# An antibody Fv against a YCII-related domain-containing protein

The starting design is an antibody Fv that sits across helices and strands of a YCII-related domain-containing protein from Nocardioides. All structures here are computer models, and all effects on binding are predicted from them, not measured.

Target: MNFLLLLGGPDHHDRWDALSKDERDQAHADFIAFEKALVERGTRLAGDAVGRPETARTIHTDGTVTEGPFAESVEQLGGFILIDVPTIDDATELADLLPKRFATEIRPCLEVKLS

Starting design: VH: QVQLQESGPGLVKPSETLSLTCTVSGGSINSDGVTWGWIRQPPGKGLEWIGSIHSSGFKNYNPSLKSRVTISVDTSKNQFSLKMNSMTAADTAVYYCAREDYYLGPKNKGLPYKVFAYWGQGTLVTVSS VL: QSALTQPPSVSGAPGQRVAISCTGSSADSFYFGDEHWYQQLPRTAPKLLIYGDDNRPSGVPDRFSGSQSGTSASLVITGLQPEDEADYFCQSVGFLSSLEVFGTGTKVTVL

The predicted pose of the binder on its target:
């Protein structure tokens, strides 16, 4: 099953930029632990870091375009990882290895067939 | 002492498929915690990562090349391979195989860093009619 | 997919200090993940020179050092020597993407 991991939190980009060396080293170790565990339990399908909220554009349902993210978003998205693992419990155990400074949302994908 | 050696044709015709093999000696392709990569360098230009493979079958490709690249492992021959379809003159380059290891940082924490630690000597592939 | 930006060349006299910059996205420090440097002598394969911020593999002289600040990183060569004349490439390995991106390369010339 595919699961979307969304990493972020309040003031995410400013908080990340302000990390000390020790805090960055701990985040590094956590990302490596996640990668090592994932390779043995499933597959990483995609992942990337995303830009600051002000770099976004939103096309609204009335067709207007604004700078910035969705108006309903209260937390900043910092990045995402798409994984293929057997169950949501597997995805949750893997996500728990990611740096604790992130809020990580684990969302099952519907895997809609297009053919 | 791990050694890598590229083998394959030095000349490929336009639109044809490149097939290269990297033979690993002095170590196993199934070594724990390593991945195997292909990197190319056009003459007089920089390095471009093509893709990497773990012996479990996990693959990671450069998105700009992904549609025409396949990397595979043959554990019985201790080899990994590159196939690249639809070759053009722009694909003329030296092709390197390499092993990617986790090196520990000697700073007090011993952090692991993923690096291309071992490189083959490279093989020139020319795409010419 | 985009290469990391490096100056095409730098030069210095023997004994001088040179620095090579490596820049990814100026908007997001996440982009750099881990950063490494490779030295390529003429007609040879690249060789790992600096990994992470400032780790040197065995055999690399301590006149080579690295640093990272925000969205950029730097390789510094102090006490420049004639054998340091080579091409130098930075590399990033993204924590989220696992993509491996090399820099455009910098030729160091010793005057």
């Amino acid at each position: 099953m595919n699961f979307l991991l969304l990493l972020g939190g309040p003031d995410h980009h400013d908080r990340w930029d302000a990390l000390s060396k020790d805090e960055r080293d701990q985040a590094h170790a956590d990302f490596i632990a996640f990668e090592k565990a994932l390779v043995e339990r499933g597959t990483r399908l995609a992942g990337d870091a995303v830009g600051r909220p002000e770099t976004a554009r939103t096309i609204h349902t009335d067709g207007t375009v604004t700078e910035g993210p969705f108006a309903e978003s209260v937390e900043q998205l910092g990045g995402f990882i798409l994984i293929d693992v057997p169950t949501i419990d597997d995805a949750t155990e893997l996500a728990d290895l990611l740096p604790k400074r992130f809020a990580t949302e684990i969302r099952p994908c519907l895997e809609v067939k297009l053919s | 002492q791990v050694q890598l050696q590229e083998s394959g044709p030095g000349l490929v015709k336009p639109s044809e498929t490149l097939s290269l093999t990297c033979t690993v000696s002095g170590g196993s392709i199934n070594s724990d915690g390593v991945t195997w990569g292909w990197i190319r360098q056009p003459p007089g230009k920089g390095l471009e990562w093509i893709g990497s493979i773990h012996s479990s079958g996990f693959k990671n490709y450069n998105p700009s090349l992904k549609s025409r690249v396949t990397i595979s492992v043959d554990t019985s021959k201790n080899q990994f391979s590159l196939k690249m379809n639809s070759m053009t003159a722009a694909d003329t380059a030296v092709y390197y195989c390499a092993r990617e290891d986790y090196y520990l940082g000697p700073k007090n924490k011993g952090l692991p860093y993923k690096v291309f630690a071992y490189w083959g000597q490279g093989t020139l592939v020319t795409v010419s009619s | 997919q985009s290469a990391l930006t490096q100056p095409p060349s730098v030069s210095g006299a023997p004994g001088q200090r040179v620095a090579i910059s490596c820049t990814g996205s100026s908007a997001d420090s996440f982009y750099f993940g881990d950063e490494h440097w490779y030295q390529q002598l003429p007609r040879t394969a690249p060789k790992l020179l600096i990994y992470g911020d400032d780790n040197r593999p065995s055999g690399v002289p301590d006149r080579f050092s690295g640093s990272q600040s925000g969205t950029s990183a730097s390789l510094v060569i102090t006490g420049l020597q004639p054998e340091d004349e080579a091409d130098y490439f930075c590399q990033s390995v993204g924590f989220l993407s696992s993509l491996e991106v090399f820099g455009t390369g910098t030729k160091v010339t010793v005057l």

Numbering runs sequentially along each chain. CDR-H3 lies along the target helix spanning Asp25 to Lys36, where heavy-chain Lys114 forms a salt bridge with target Glu35. CDR-H2 meets target Val39 and Thr43. In CDR-L3, light-chain Phe95 and Leu96 lie against target Phe31, while two serines hydrogen-bond to target Arg44. This design is the first reference.

Mutant 1 has phenylalanine in place of heavy-chain Tyr102, which touches target Ile32 and Lys36, and arginine in place of light-chain Phe95, which touches target His28 and Phe31. Predicted affinity decreases sharply. No reliable binding position emerges; a charge replacing an aromatic contact is a plausible cause.

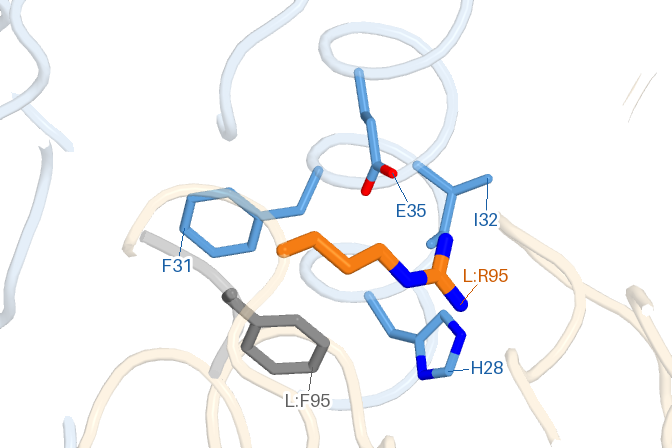
Arginine in place of light-chain Phe95, overlaid on the reference near target His28 and Phe31, with the old side chain gray, the new one orange and target residues blue. The close-ups each come from a single predicted structure, whose polar contacts are dashed; the discussion ignores those that don't recur across predictions.

Mutant 2 puts serine in place of heavy-chain Phe58, which rests on target Thr43, and tyrosine in place of light-chain Val93, which has no regular partner. The modelled interaction gets much stronger, and this becomes the reference. Ser58 only grazes the target, whereas Tyr93 lies against target Glu35 and hydrogen-bonds to it. Heavy-chain Ser56 also gains a hydrogen bond to the target's Val39 backbone. Tyrosine's reach and serine's smaller bulk may both help.

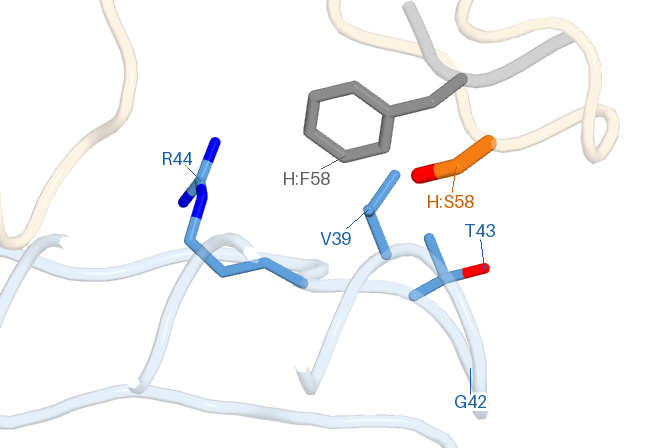
Serine in place of heavy-chain Phe58, near target Val39, Gly42 and Thr43.

Mutant 3 carries isoleucine in place of heavy-chain Pro112 and tyrosine in place of light-chain Ser97, whose backbones hydrogen-bond to target His28 and Arg44, respectively. It underperforms in silico. Tyr97 keeps its bond, while Ile112 touches target Ala29 and Ile32 but loses the His28 bond. Proline's rigidity may help shape this loop.

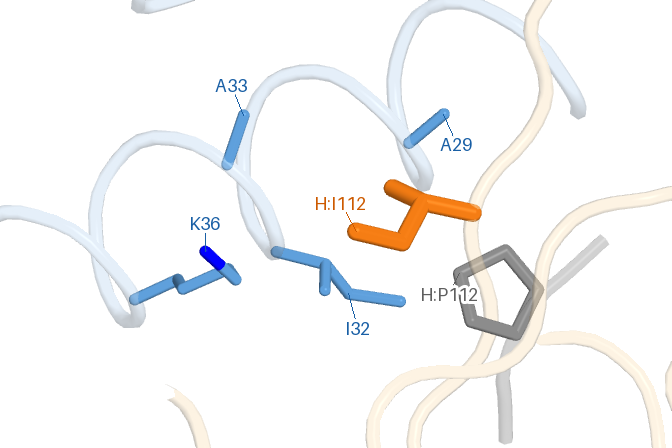
Isoleucine in place of heavy-chain Pro112, near target Ala29 and Ile32.

Mutant 4 has tryptophan in place of heavy-chain Tyr113, which touches target His28. The light chain takes arginine in place of Leu96, which contacts target Phe31, Asp48, Ala49 and Ile81, and glutamates in place of Ser97 and Ser98, both bonded to target Arg44. Predicted affinity decreases greatly. The complex cannot be modelled with confidence, perhaps because arginine suits Leu96's largely nonpolar pocket poorly.

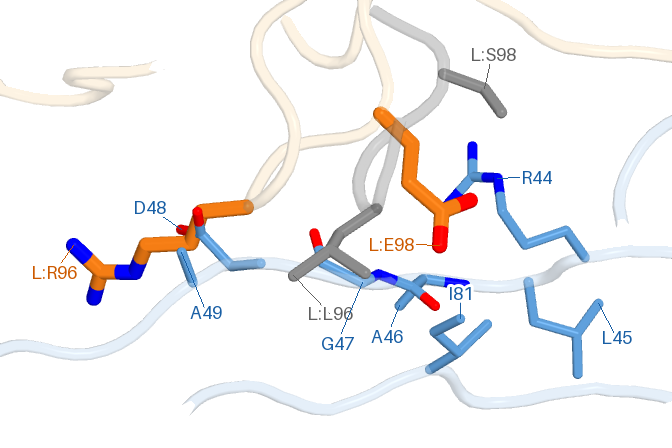
Arginine and glutamate in place of light-chain Leu96 and Ser98, overlaid near target Arg44, Asp48 and Ile81.

Mutant 5 puts isoleucine in place of light-chain Tyr93 and aspartate in place of light-chain Ser97, the hydrogen-bond partners of target Glu35 and Arg44. The modelled interaction gets much weaker. Ile93 makes no lasting contact, and Asp97 sits near target Asp48. A lost bond and charge repulsion probably both contribute.

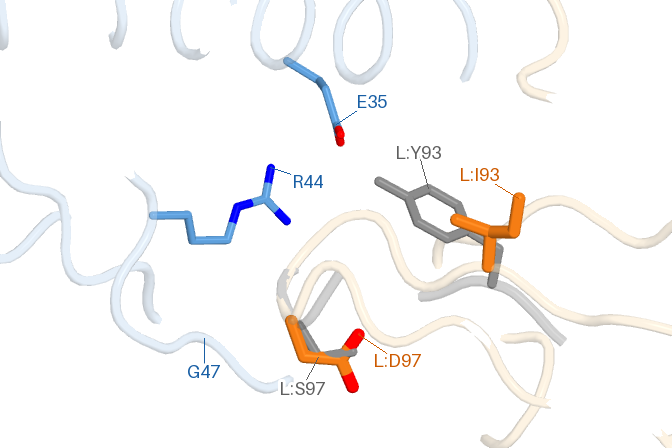
Isoleucine and aspartate in place of light-chain Tyr93 and Ser97, near target Glu35 and Arg44.

Mutant 6 has arginine in place of light-chain Phe30, currently without a steady contact, and glycine in place of light-chain Ser98, which bonds to target Arg44. It outperforms the reference in silico and replaces it. Arg30 approaches the like-charged target Arg52 and Gly98 only brushes Arg44, so neither contact explains the gain. A new hydrogen bond from heavy-chain Ser58 to the target's Gly42 backbone may contribute.

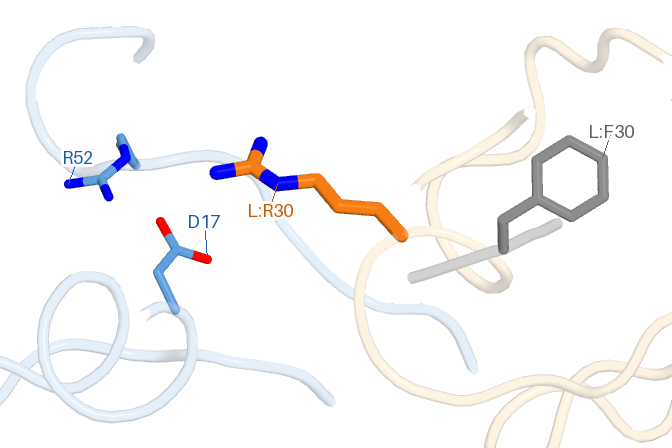
Arginine in place of light-chain Phe30, near target Asp17 and Arg52.

Mutant 7 puts valine in place of heavy-chain Ser56, which bonds to target Val39. The light chain takes lysine in place of Asp28, which skims target Asp48; tyrosine in place of Phe32, which contacts target Trp16, Phe31 and Phe102; and aspartate in place of Phe95, which contacts target His28, Phe31 and Ile32. Predicted affinity decreases steeply. No dependable placement is found. Charge at position 95 is again suspect, though not isolated.

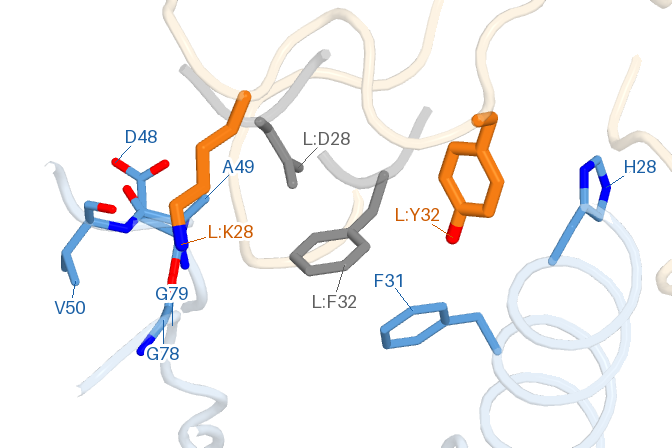
Lysine and tyrosine in place of light-chain Asp28 and Phe32, overlaid near target Phe31 and Asp48.

Mutant 8 carries aspartate in place of heavy-chain Tyr113, which rests on target His28, and alanine in place of light-chain Tyr31, which bonds to target His13 and touches Trp16 and Ala49. It underperforms badly in silico. Its position on the target is uncertain, but removing both rings probably sacrifices considerable contact surface.

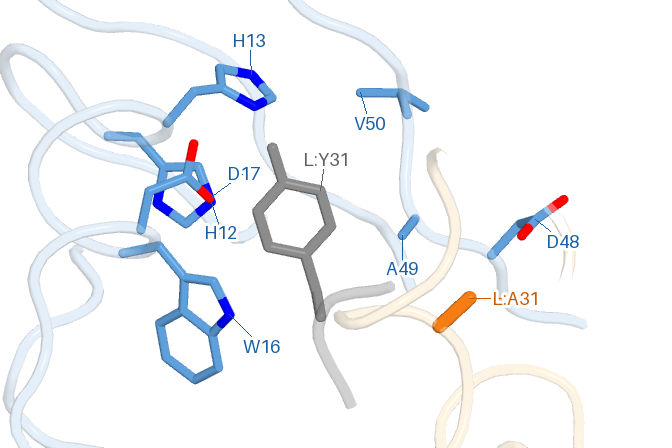
Alanine in place of light-chain Tyr31, overlaid near target His13, Trp16 and Ala49.

Mutant 9 has glycine in place of heavy-chain Ser58, bonded to target Gly42, and leucine in place of light-chain Phe32, among target Trp16, Phe31 and Phe102. Predicted affinity is essentially unchanged, and the reference stays. Gly58 loses the bond, while Leu32 still reaches Trp16 and Phe31. New CDR-H2 contacts with target Glu40 may offset the losses.

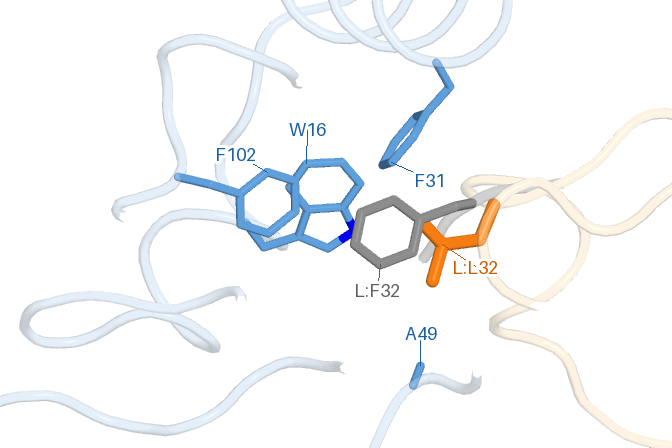
Leucine in place of light-chain Phe32, near target Trp16, Phe31 and Phe102.

Mutant 10 gives the heavy chain phenylalanine in place of Tyr102 and leucine in place of Lys114, both polar partners of target Glu35, plus glutamate in place of the unengaged Leu104. It also has phenylalanine in place of light-chain Leu96, in the pocket by target Phe31 and Ile81. The modelled interaction holds about level, so nothing is carried forward. Both bonds to Glu35 disappear, but Phe96 additionally reaches target Leu7, Gly79 and Phe102. Fuller packing may balance the polar losses.

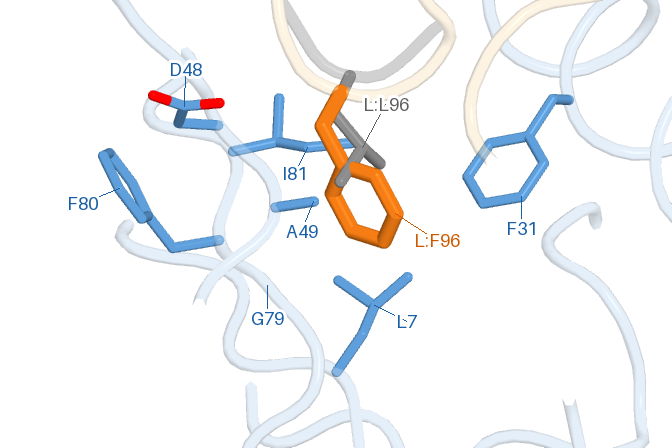
Phenylalanine in place of light-chain Leu96, near target Leu7, Phe31 and Ile81.

Mutant 11 puts isoleucine in place of heavy-chain Ser58, bonded to target Gly42, and alanine in place of the pocket-filling light-chain Leu96. A large decrease in predicted affinity follows. Ile58 loses the bond, and Ala96 no longer reaches target Phe31 or Ile81, probably leaving the pocket underfilled.

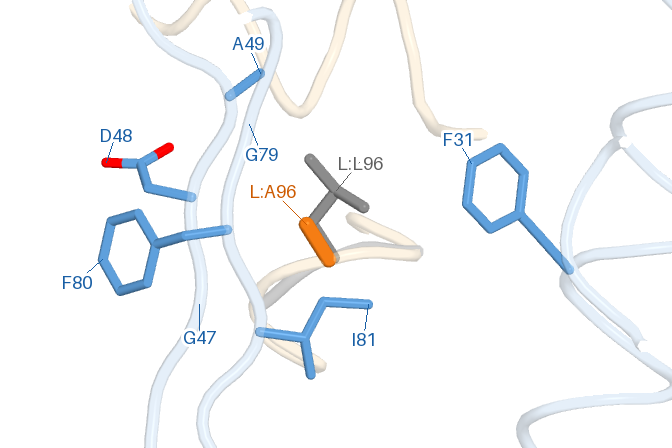
Alanine in place of light-chain Leu96, near target Phe31, Asp48 and Ile81.

Mutant 12 has aspartate in place of heavy-chain Tyr102, which meets target Ile32, Glu35 and Lys36, and asparagine in place of light-chain Leu96 in the pocket. In silico, it underperforms by a wide margin. No convincing complex results. Aspartate may repel Glu35, and asparagine, though close to leucine in size, is probably too polar.

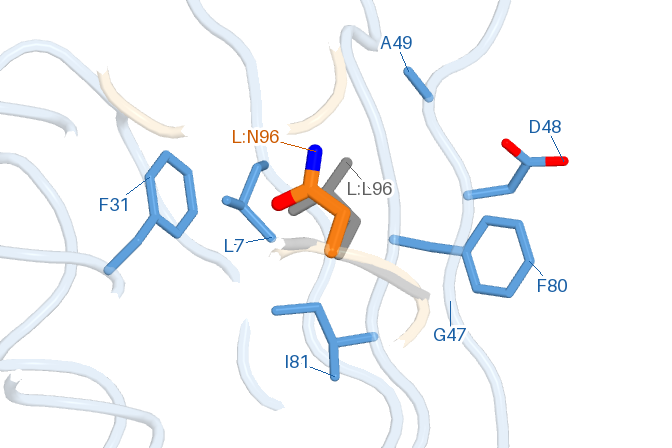
Asparagine in place of light-chain Leu96, overlaid near target Leu7, Phe31 and Ile81.

Mutant 13 gives the heavy chain tyrosine in place of His54, against target Val39; alanine in place of Lys59, grazing target Thr43 and Arg44; and proline in place of Leu111, against target Asp25, His28 and Ala29. The pocket receives phenylalanine in place of light-chain Leu96. Predicted affinity increases, making this the reference. Tyr54 adds a hydrogen bond to target Glu35, Pro111 retains Asp25 and His28, and Phe96 extends to target Leu7, Gly47 and Gly79. Filling the pocket while keeping Glu35 engaged may explain the gain.

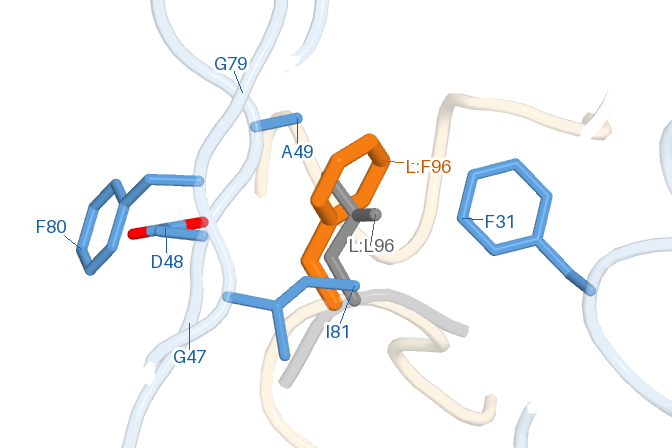
Phenylalanine in place of light-chain Leu96, near target Phe31, Gly79 and Ile81.

Mutant 14 carries leucine in place of heavy-chain Lys114, salt-bridged to target Glu35, and valine in place of the light chain's own Glu35, which has no stable target contact. The modelled interaction gets far weaker. Leu114 merely brushes target Ile32, and both heavy-chain Pro111 and Pro112 lose helix contacts. The missing salt bridge, perhaps compensated in mutant 10, is a likely cause, although the light-chain mutation could act indirectly.

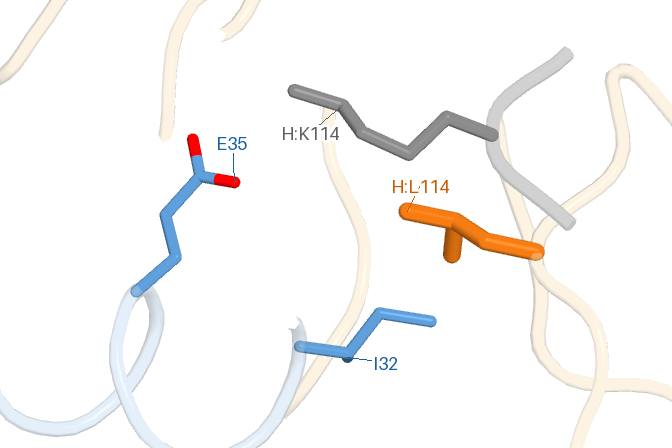
Leucine in place of heavy-chain Lys114, near target Ile32 and Glu35.

Mutant 15 gives the heavy chain alanine in place of the unengaged Val34; glycine in place of Ser58, now only skimming the target; and leucine in place of Pro111, against target Asp25 and His28. It adds leucine in place of light-chain Phe32, which touches target Trp16, Ala27, His28 and Phe31. It underperforms in silico. The Fv shifts, and neither leucine holds a contact. Since mutant 9 tolerates both leucines, their effect probably depends on context.

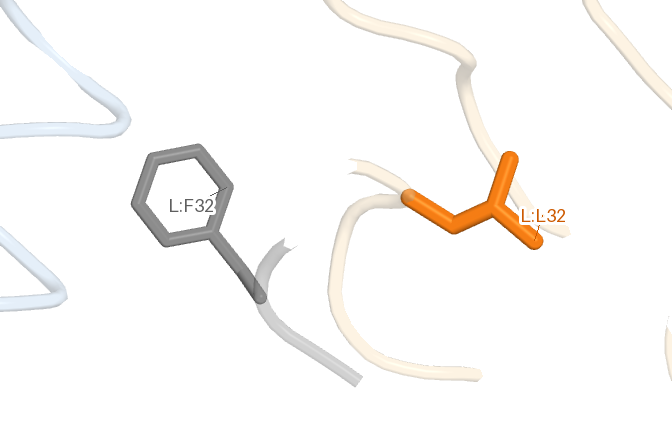
Leucine in place of light-chain Phe32, with the reference overlaid on the mutant's pose.

The best design overall is mutant 13, which far outperforms the start in silico. It carries heavy-chain Tyr54, Ser58, Ala59 and Pro111, and light-chain Arg30, Tyr93, Phe96 and Gly98.

Final design: VH: QVQLQESGPGLVKPSETLSLTCTVSGGSINSDGVTWGWIRQPPGKGLEWIGSIYSSGSANYNPSLKSRVTISVDTSKNQFSLKMNSMTAADTAVYYCAREDYYLGPKNKGPPYKVFAYWGQGTLVTVSS VL: QSALTQPPSVSGAPGQRVAISCTGSSADSRYFGDEHWYQQLPRTAPKLLIYGDDNRPSGVPDRFSGSQSGTSASLVITGLQPEDEADYFCQSYGFFSGLEVFGTGTKVTVL

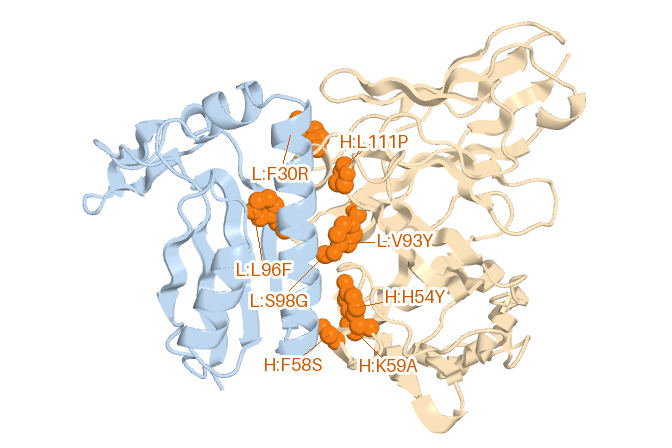
The final complex, with the target pale blue, the binder pale orange and side chains that differ from the start as orange spheres.

Because the mutations come in groups, preferences at single positions are inferences. The predictions favor a large hydrophobic side chain at light-chain 96, against target Phe31 and Ile81, with aromatic rings at light-chain 31, 32 and 95 and heavy-chain 113 covering the surface around target Trp16 and His28. They favor surrounding target Glu35 with hydrogen-bond donors and positive charge, supplied by light-chain Tyr93 and heavy-chain Tyr54 and Lys114. Heavy-chain Tyr102 and Pro112 suit the target helix, and heavy-chain 58 appears best kept small. The predictions disfavor small, polar or charged residues at light-chain 96, charge at light-chain 95, and new acidic groups beside target Glu35 or Asp48.